User: Which surface of bacterial pyridoxal phosphate homeostasis protein does this 64-residue minibinder cover?

Target: MSLTPDDIAANLAAVRARVAAAVARRGPGPVPTLIGVGKKQPAEAVIAACRAGLGDLGENYAQELVAKAELVAAAVTPPRWHFIGPLQTNKVRKVVSVGALVHTVDRPALVDELAREVERLRAGRGATTPLEVLVEVNVGDEVQKAGVSAADLPALLDRIATRPELRCVGLMAIPPEGDPEQTRPYFARLRELLRREAAIARPGVDLVHLSMGMSADFEVAIEEGATMVRVGTAIFGARPPRA

Starting binder: MDVDELVELFENDEEFEEFLDILDDMKEKADGENSRRIALLIVQLFEAYFAYRRERGEDSDIDY

Structure prediction before any mutation:
């Protein structure tokens, strides 16, 4: 049975209560942004979440993002879109066309392609707002995982600083699989990398956001300073089996 | 042929994405209601394809 709009609203309220409790344990600081992850969910579920007050939606696939952005805009005031999946350079135009915050910048070629596509869309327009991005960091140093290494992070931020079409506003990580307390050290590591790199002045790099924490561990991530959490299952439920 | 039957014809994710790119090109050229109908089809195909992959134990995507 698919979740009803009332089920989604109730789940969203429960997640927000858990966020508030984690913020209380963390202490002073901003309330993190709750990003509802709608990948592979029907458009009606995403629309129901928006109607229940969810203002930020994440997607992993460029074609799904573009299609959902159109359907959602026809039904409700659009949320802020986040692109949180791997981004191949041939999909950049789609993602830029939505204006999504890209969490997954991890290599120079992607920086260049994002900047090129932003410049193309702005040509002759007068619009000068840079596209906001986060750099994804491989905090576990896992050889076949996405994300820039900690060692290469400064050079990638330097590259972004040469591109006025972009503004890097923070870092993102998906830690190695583990129980929530096993993931805590990786969240702390991302916070320390953000603090270290924020001390270096770079034009167009304004490191204030930590995108970390998912359904299983977002409370721990908030305690460690997350400013954005990416929650799918706890809001939308398990994806339905085939009919 | 319905969406559930159609998604079984793709051998791999690359073929599925190529088909979606064709649909996305059609959506960009369509206007009004037709663009939204194609958008809905794309979302339904994503849902059906990855449900098919999960049923076969082939979905290794991140669980948020």
């Amino acid at each position: 049975m698919s979740l009803t709009p009332d089920d989604i609203a109730a789940n969203l309220a429960a997640v927000r209560a858990r966020v508030a409790a984690a913020v209380a344990r963390r202490g002073p600081g901003p309330v993190p942004t709750l990003i509802g992850v709608g990948k592979k969910q029907p458009a009606e579920a995403v629309i129901a979440a928006c109607r229940a007050g969810l203002g930020d939606l994440g997607e992993n696939y460029a074609q799904e993002l573009v299609a959902k952005a159109e359907l959602v805009a026809a039904a409700v005031t659009p949320p802020r879109w986040h692109f949180i999946g791997p981004l191949q350079t041939n999909k950049v135009r789609k993602v830029v066309s939505v204006g999504a915050l890209v969490h997954t910048v991890d290599r120079p070629a992607l920086v260049d392609e994002l900047a090129r596509e932003v410049e193309r869309l702005r040509a002759g327009r007068g619009a000068t707002t840079p596209l906001e991005v986060l750099v994804e960091v491989n905090v576990g140093d896992e050889v076949q995982k996405a994300g820039v290494s900690a060692a290469d992070l400064p050079a990638l931020l330097d590259r972004i600083a040469t591109r006025p079409e972009l503004r890097c506003v923070g870092l993102m990580a998906i830690p190695p699989e583990g129980d929530p307390e096993q993931t805590r050290p990786y969240f702390a590591r991302l916070r320390e990398l953000l603090r270290r790199e924020a001390a270096i002045a770079r034009p167009g790099v304004d490191l204030v956001h930590l995108s970390m924490g998912m359904s299983a561990d977002f409370e721990v991530a908030i305690e460690e300073g997350a400013t954005m959490v990416r929650v799918g299952t706890a809001i939308f439920g398990a994806r339905p089996p085939r009919a | 042929m319905d969406v559930d039957e159609l998604v079984e014809l793709f051998e791999n994710d690359e073929e599925f994405e190529e088909f979606l790119d064709i649909l996305d090109d059609m959506k960009e050229k369509a206007d009004g209601e037709n663009s939204r109908r194609i958008a809905l089809l794309i979302v339904q195909l994503f849902e059906a394809y990855f449900a098919y992959r999960r049923e076969r134990g082939e979905d290794s995507d991140i669980d948020y």

Reply: The binder's second and third helices cover the target helix spanning Gln63 to Leu71 and reach target Lys91 and Lys94. Its acidic tail passes target Lys39 and Lys40 and ends in a pocket, while other binder residues meet target Arg239 and Arg242. All structures and outcomes here are predicted, not measured.

User: With that binder as the template, what do Phe46→Trp and Arg54→Leu do?

Reply: The mutant ranks far lower. Tryptophan meets the same target residues as phenylalanine: Tyr61, Gln63 and Glu64. Leucine removes a positive charge beside target Arg239, but also most of that contact. The larger ring may fit poorly, though the contacts don't explain so large a drop.

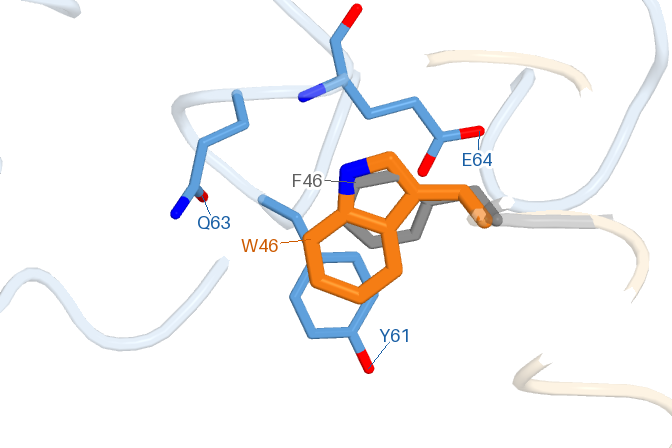
Binder Phe46→Trp, with the old side chain gray, the new one orange, and target Tyr61, Gln63 and Glu64 blue. Throughout, dashed lines are the polar contacts of just the one model drawn; the description keeps to bonds found in a majority of the models.

User: What about Asp4→Glu with Arg36→Ala?

Reply: This pair ranks lower. Binder position 4 loses its backbone hydrogen bond to target Arg242. Binder Arg36 lies against target Glu70 and bonds to it through the backbone, whereas alanine only grazes that area. Either loss could matter.

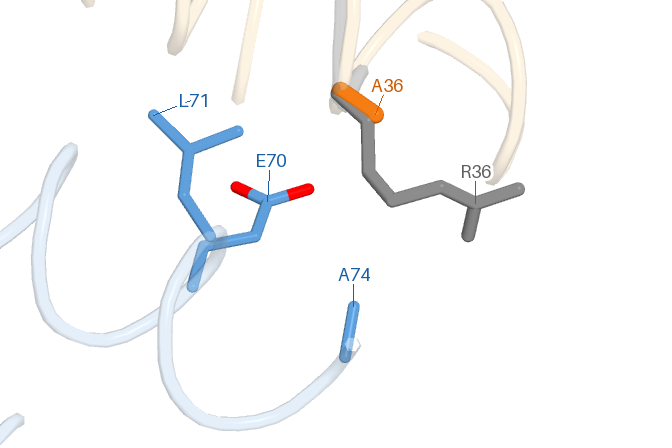
Binder Arg36→Ala near target Glu70, Leu71 and Ala74.

User: And Arg36→His, Glu55→Phe and Tyr64→Phe?

Reply: Together they rank far lower. Histidine shifts from target Glu70 to Leu71, and binder Phe55 touches target Arg242 without glutamate's salt bridge. Binder Phe64 still fills the pocket of target Val37, Ile84 and Met214, but lacks the hydroxyl that bonds to target Asn60. Each mutation removes a polar interaction, so the cost may be shared.

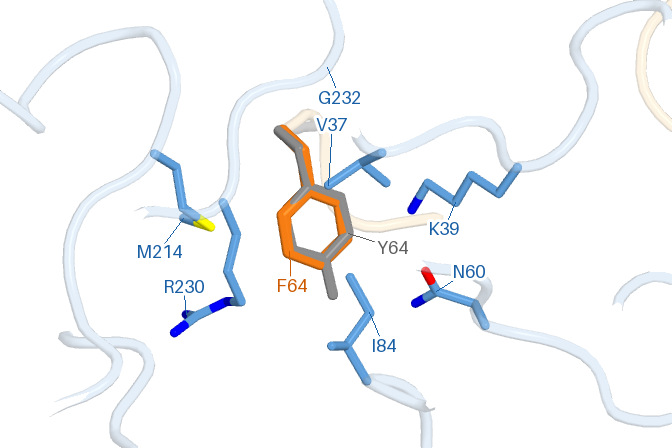
Binder Tyr64→Phe among target Val37, Asn60, Ile84 and Met214.

User: How do Glu8→Ser and Asp21→Gly fare?

Reply: They rank lower. Serine gives up a salt bridge to target Arg242, while glycine forfeits bridges to target Lys91 and Lys94 and a hydrogen bond to target Gln63. Glycine's flexibility may also weaken the helix.

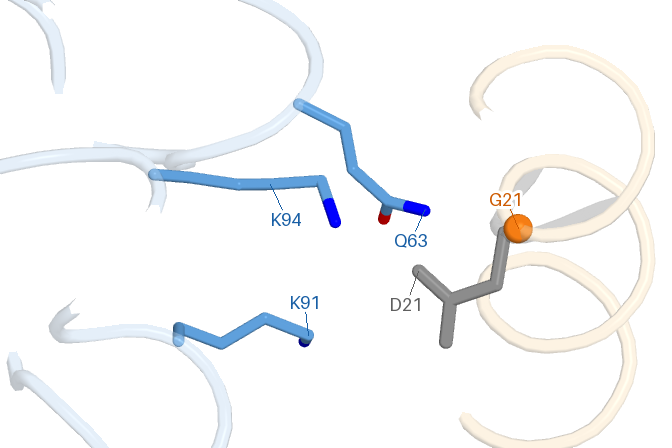
Binder Asp21→Gly beside target Gln63, Lys91 and Lys94.

User: What happens with Lys27→Met, Phe50→Gly and Ala51→Lys?

Reply: This mutant ranks higher and becomes the template. Methionine exchanges a salt bridge with target Glu70 for nonpolar contact with target Val66 and Ala67. Glycine gives up most contact with target Lys40, and binder Lys51 loses alanine's contact with target Arg242. Covering the hydrophobic patch plausibly outweighs those losses, but no mutation is tested alone.

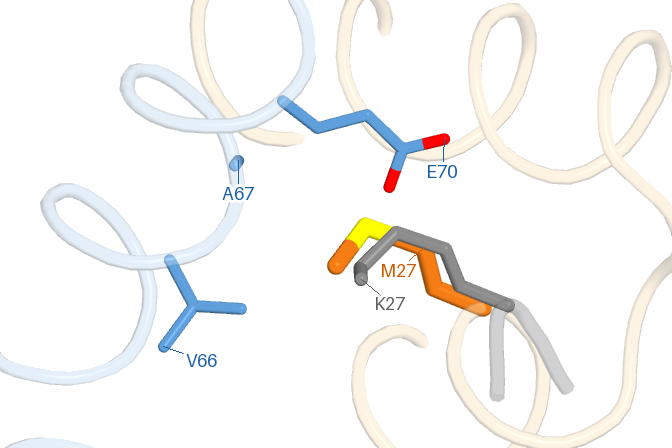
Binder Lys27→Met with target Val66, Ala67 and Glu70.

User: What of Asp24→Tyr with Val43→Leu?

Reply: That ranks far lower than the new template. Tyrosine reaches target Val66 and Ser97 but cannot keep aspartate's salt bridge to target Lys94. Leucine gains target Glu64 while leaving target Pro42, Ala43 and Leu71, which suggests it fits valine's niche poorly.

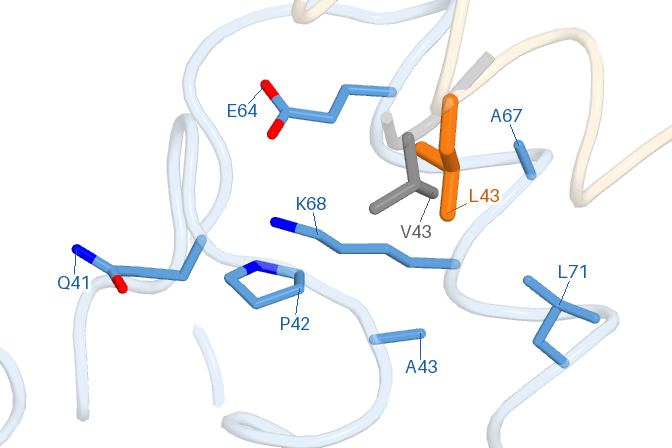
Binder Val43→Leu among target Pro42, Ala43, Glu64, Ala67 and Lys68.

User: And Glu17→Asp with Leu20→Met?

Reply: The pair ranks higher, and both join the template. Aspartate keeps glutamate's salt bridge to target Lys91 and adds side-chain and backbone hydrogen bonds to target Gln63. Methionine rests against that glutamine just as leucine does. The shorter acid's bonding is the likelier reason, although methionine may contribute.

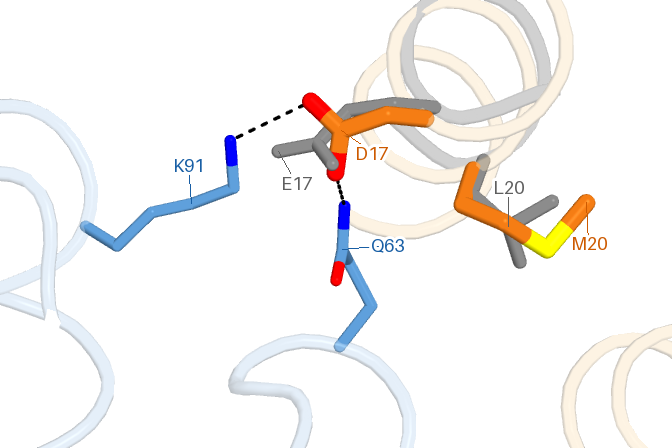
Binder Glu17→Asp and Leu20→Met beside target Gln63 and Lys91.

User: How about Asp17→Tyr, Ile42→Arg and Gly50→Tyr?

Reply: These rank far lower, and the binder cannot be placed reliably, so its new contacts are unknown. In the template, the aspartate bonds to target Gln63 and Lys91, the isoleucine touches target Gln63 and Ala67, and the glycine skims target Lys40. All the replacements are larger, so crowding is one possibility.

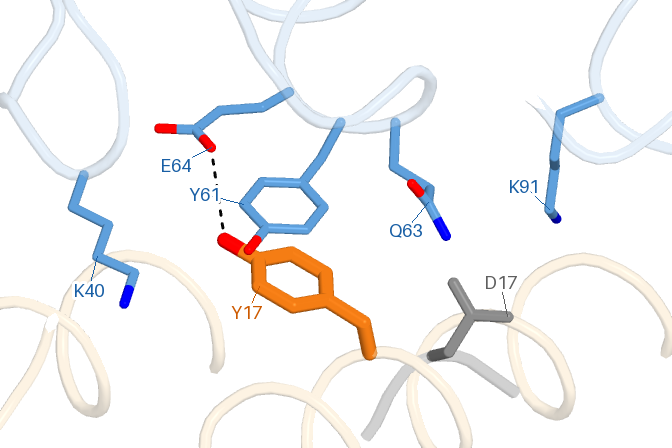
Binder Asp17→Tyr with target Tyr61, Gln63, Glu64 and Lys91.

User: What do Met20→Leu, Met27→Arg and Val43→Leu give?

Reply: A lower rank. Binder Leu20 still touches target Gln63. Arginine keeps target Val66 and pairs with target Glu70, but leaves target Ala67. Binder Leu43 again trades target Pro42 for Glu64. Poorer nonpolar packing at either of these last sites could be responsible.

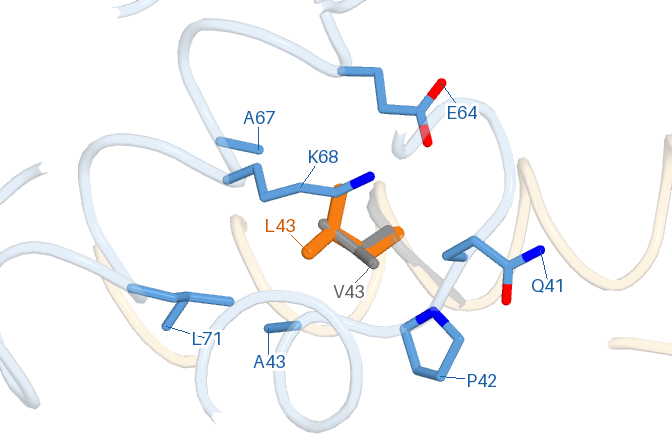
Binder Val43→Leu near target Pro42, Glu64, Ala67 and Leu71.

User: And Asp21→Lys, Ile42→Val and Tyr64→Arg?

Reply: The combination ranks far lower. Lysine loses aspartate's links to target Gln63 and Lys91, perhaps through charge repulsion, and binder Asp17 lets go of them too. Valine keeps isoleucine's partners. Arginine forms a salt bridge with target Glu136 but abandons most of tyrosine's pocket contacts, including the backbone bonds to target Ser215 and Gly232.

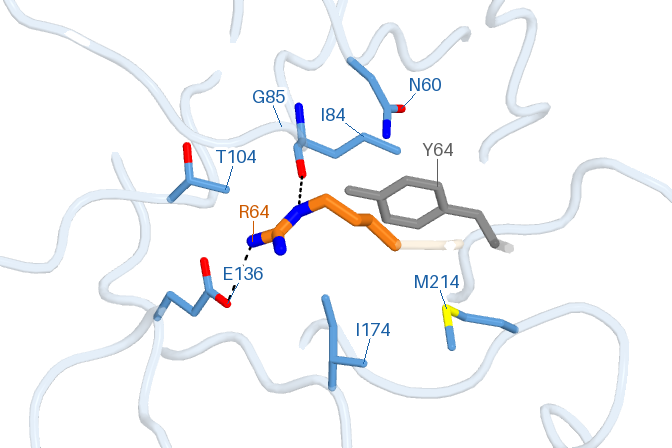
Binder Tyr64→Arg, with the old binder overlaid on the new pose, near target Asn60, Ile84 and Glu136.

User: What comes of Asp24→Ala with Arg36→Leu?

Reply: The rank is about the same, so the template stays. Alanine loses the salt bridge to target Lys94, but binder Asp25 picks it up. Leucine drops the backbone bond to target Glu70 while lying along target Glu70, Leu71 and Ala74. Gains and losses seem to balance.

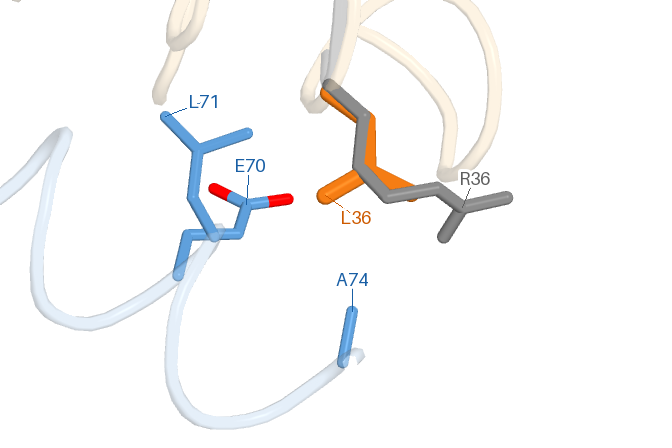
Binder Arg36→Leu beside target Glu70, Leu71 and Ala74.

User: How do Ile22→Val and Arg54→Tyr compare?

Reply: They rank roughly level and are not kept. Neither position has a lasting target contact in the template. Valine adds none, while tyrosine lies along target Arg239, Pro240 and Arg242 and makes hydrogen bonds there. Binder Asp63 loses its bond to target Thr233, possibly offsetting that gain.

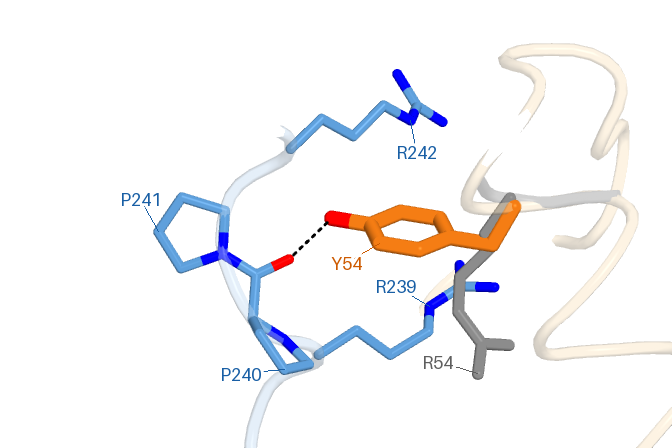
Binder Arg54→Tyr with target Arg239, Pro240, Pro241 and Arg242.

User: What about Asp17→Ser, Ile42→Val and Asp59→Trp?

Reply: This mutant ranks lower. Serine preserves the hydrogen bonds to target Gln63 but not the salt bridge to target Lys91, and binder Asp24 loses its bridge to target Lys94. Valine slips off target Gln63, while tryptophan increases contact with target Lys40. The lost charge pairing may be the main cost.

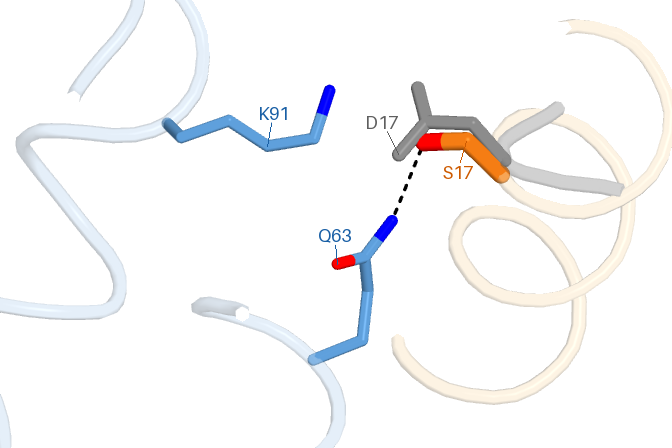
Binder Asp17→Ser beside target Gln63 and Lys91.

User: And Lys29→Ala with Arg54→Tyr?

Reply: The rank hardly moves, and the template stands. Binder position 29 has no stable target partner before or after. Tyrosine again engages target Arg239, Pro240 and Arg242 as the bond to target Thr233 disappears, apparently an even trade.

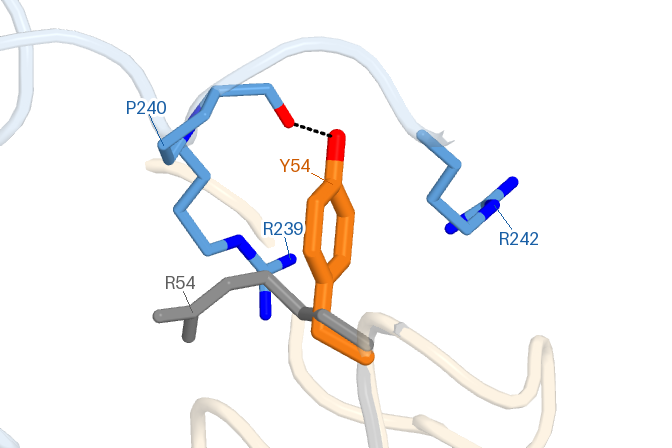
Binder Arg54→Tyr near target Arg239, Pro240 and Arg242.

User: What if Arg36→Leu and Arg54→Tyr are combined?

Reply: They rank about even with the template and are not adopted. Leucine swaps the backbone bond to target Glu70 for contact with target Leu71 and Ala74, and tyrosine reaches target Arg239 and Arg242. The binder's tail loses hydrogen bonds to target Thr233 and Ile84, which may cancel any benefit.

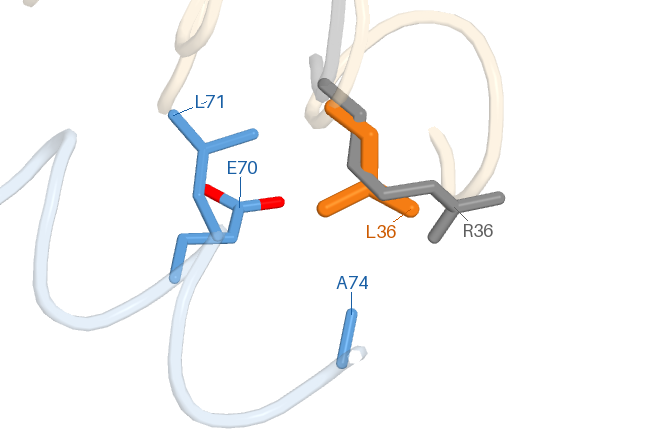
Binder Arg36→Leu with target Glu70, Leu71 and Ala74.

User: How do Glu28→Ala, Ser35→Lys and Val43→Thr fare?

Reply: The rank is essentially unchanged, so the template is retained. Binder position 28 makes no lasting contact either way. Lysine leans on target Glu70 in place of serine's hydrogen bond. Threonine keeps only target Ala67 and Lys68 of valine's partners; its similar size and branching may explain why it is tolerated.

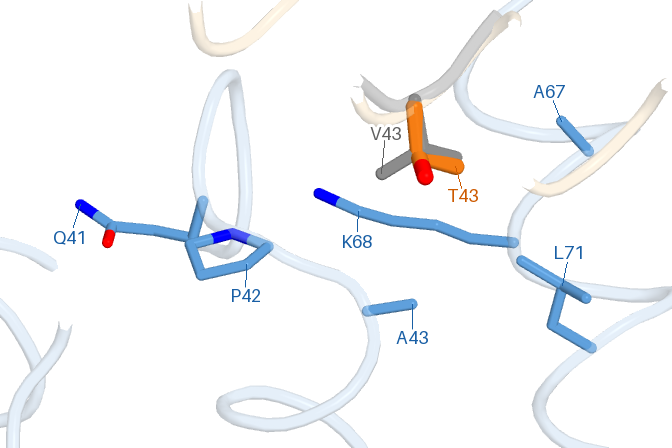
Binder Val43→Thr among target Pro42, Ala67, Lys68 and Leu71.

User: Which design is best overall?

Reply: The template carrying Glu17→Asp, Leu20→Met, Lys27→Met, Phe50→Gly and Ala51→Lys. It ranks far higher than the start, and its interface is predicted with confidence.

Final binder: MDVDELVELFENDEEFDEFMDILDDMMEKADGENSRRIALLIVQLFEAYGKYRRERGEDSDIDY

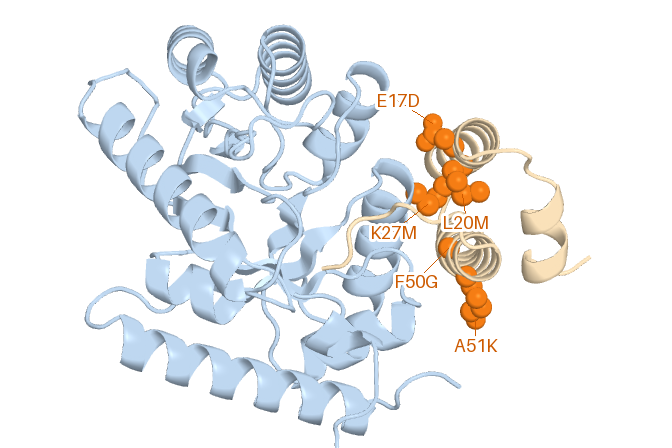
The final complex, with the target pale blue, the binder pale orange, and side chains that differ from the start as orange spheres.

User: What does this target want from a binder?

Reply: The mutations come in groups, so single-position preferences are inferences. The predictions favor aspartates at binder positions 17 and 21, each bonding to target Gln63 and Lys91, with an acid nearby for target Lys94. Along the target helix they favor nonpolar binder residues: Met20, Met27, Ala39, Ile42, Phe46 and a small branched side chain such as Val43. In the tail, they favor binder Asp61 against target Lys39 and Lys40, and binder Tyr64, whose ring fills the pocket while its hydroxyl reaches target Asn60.

Binder position 36 accepts arginine or leucine, and extra contact around target Arg239 brings no net predicted gain. The predictions argue against removing or reversing the binder's negative charge at 17 and 21, enlarging 43 or 46, and replacing the terminal tyrosine.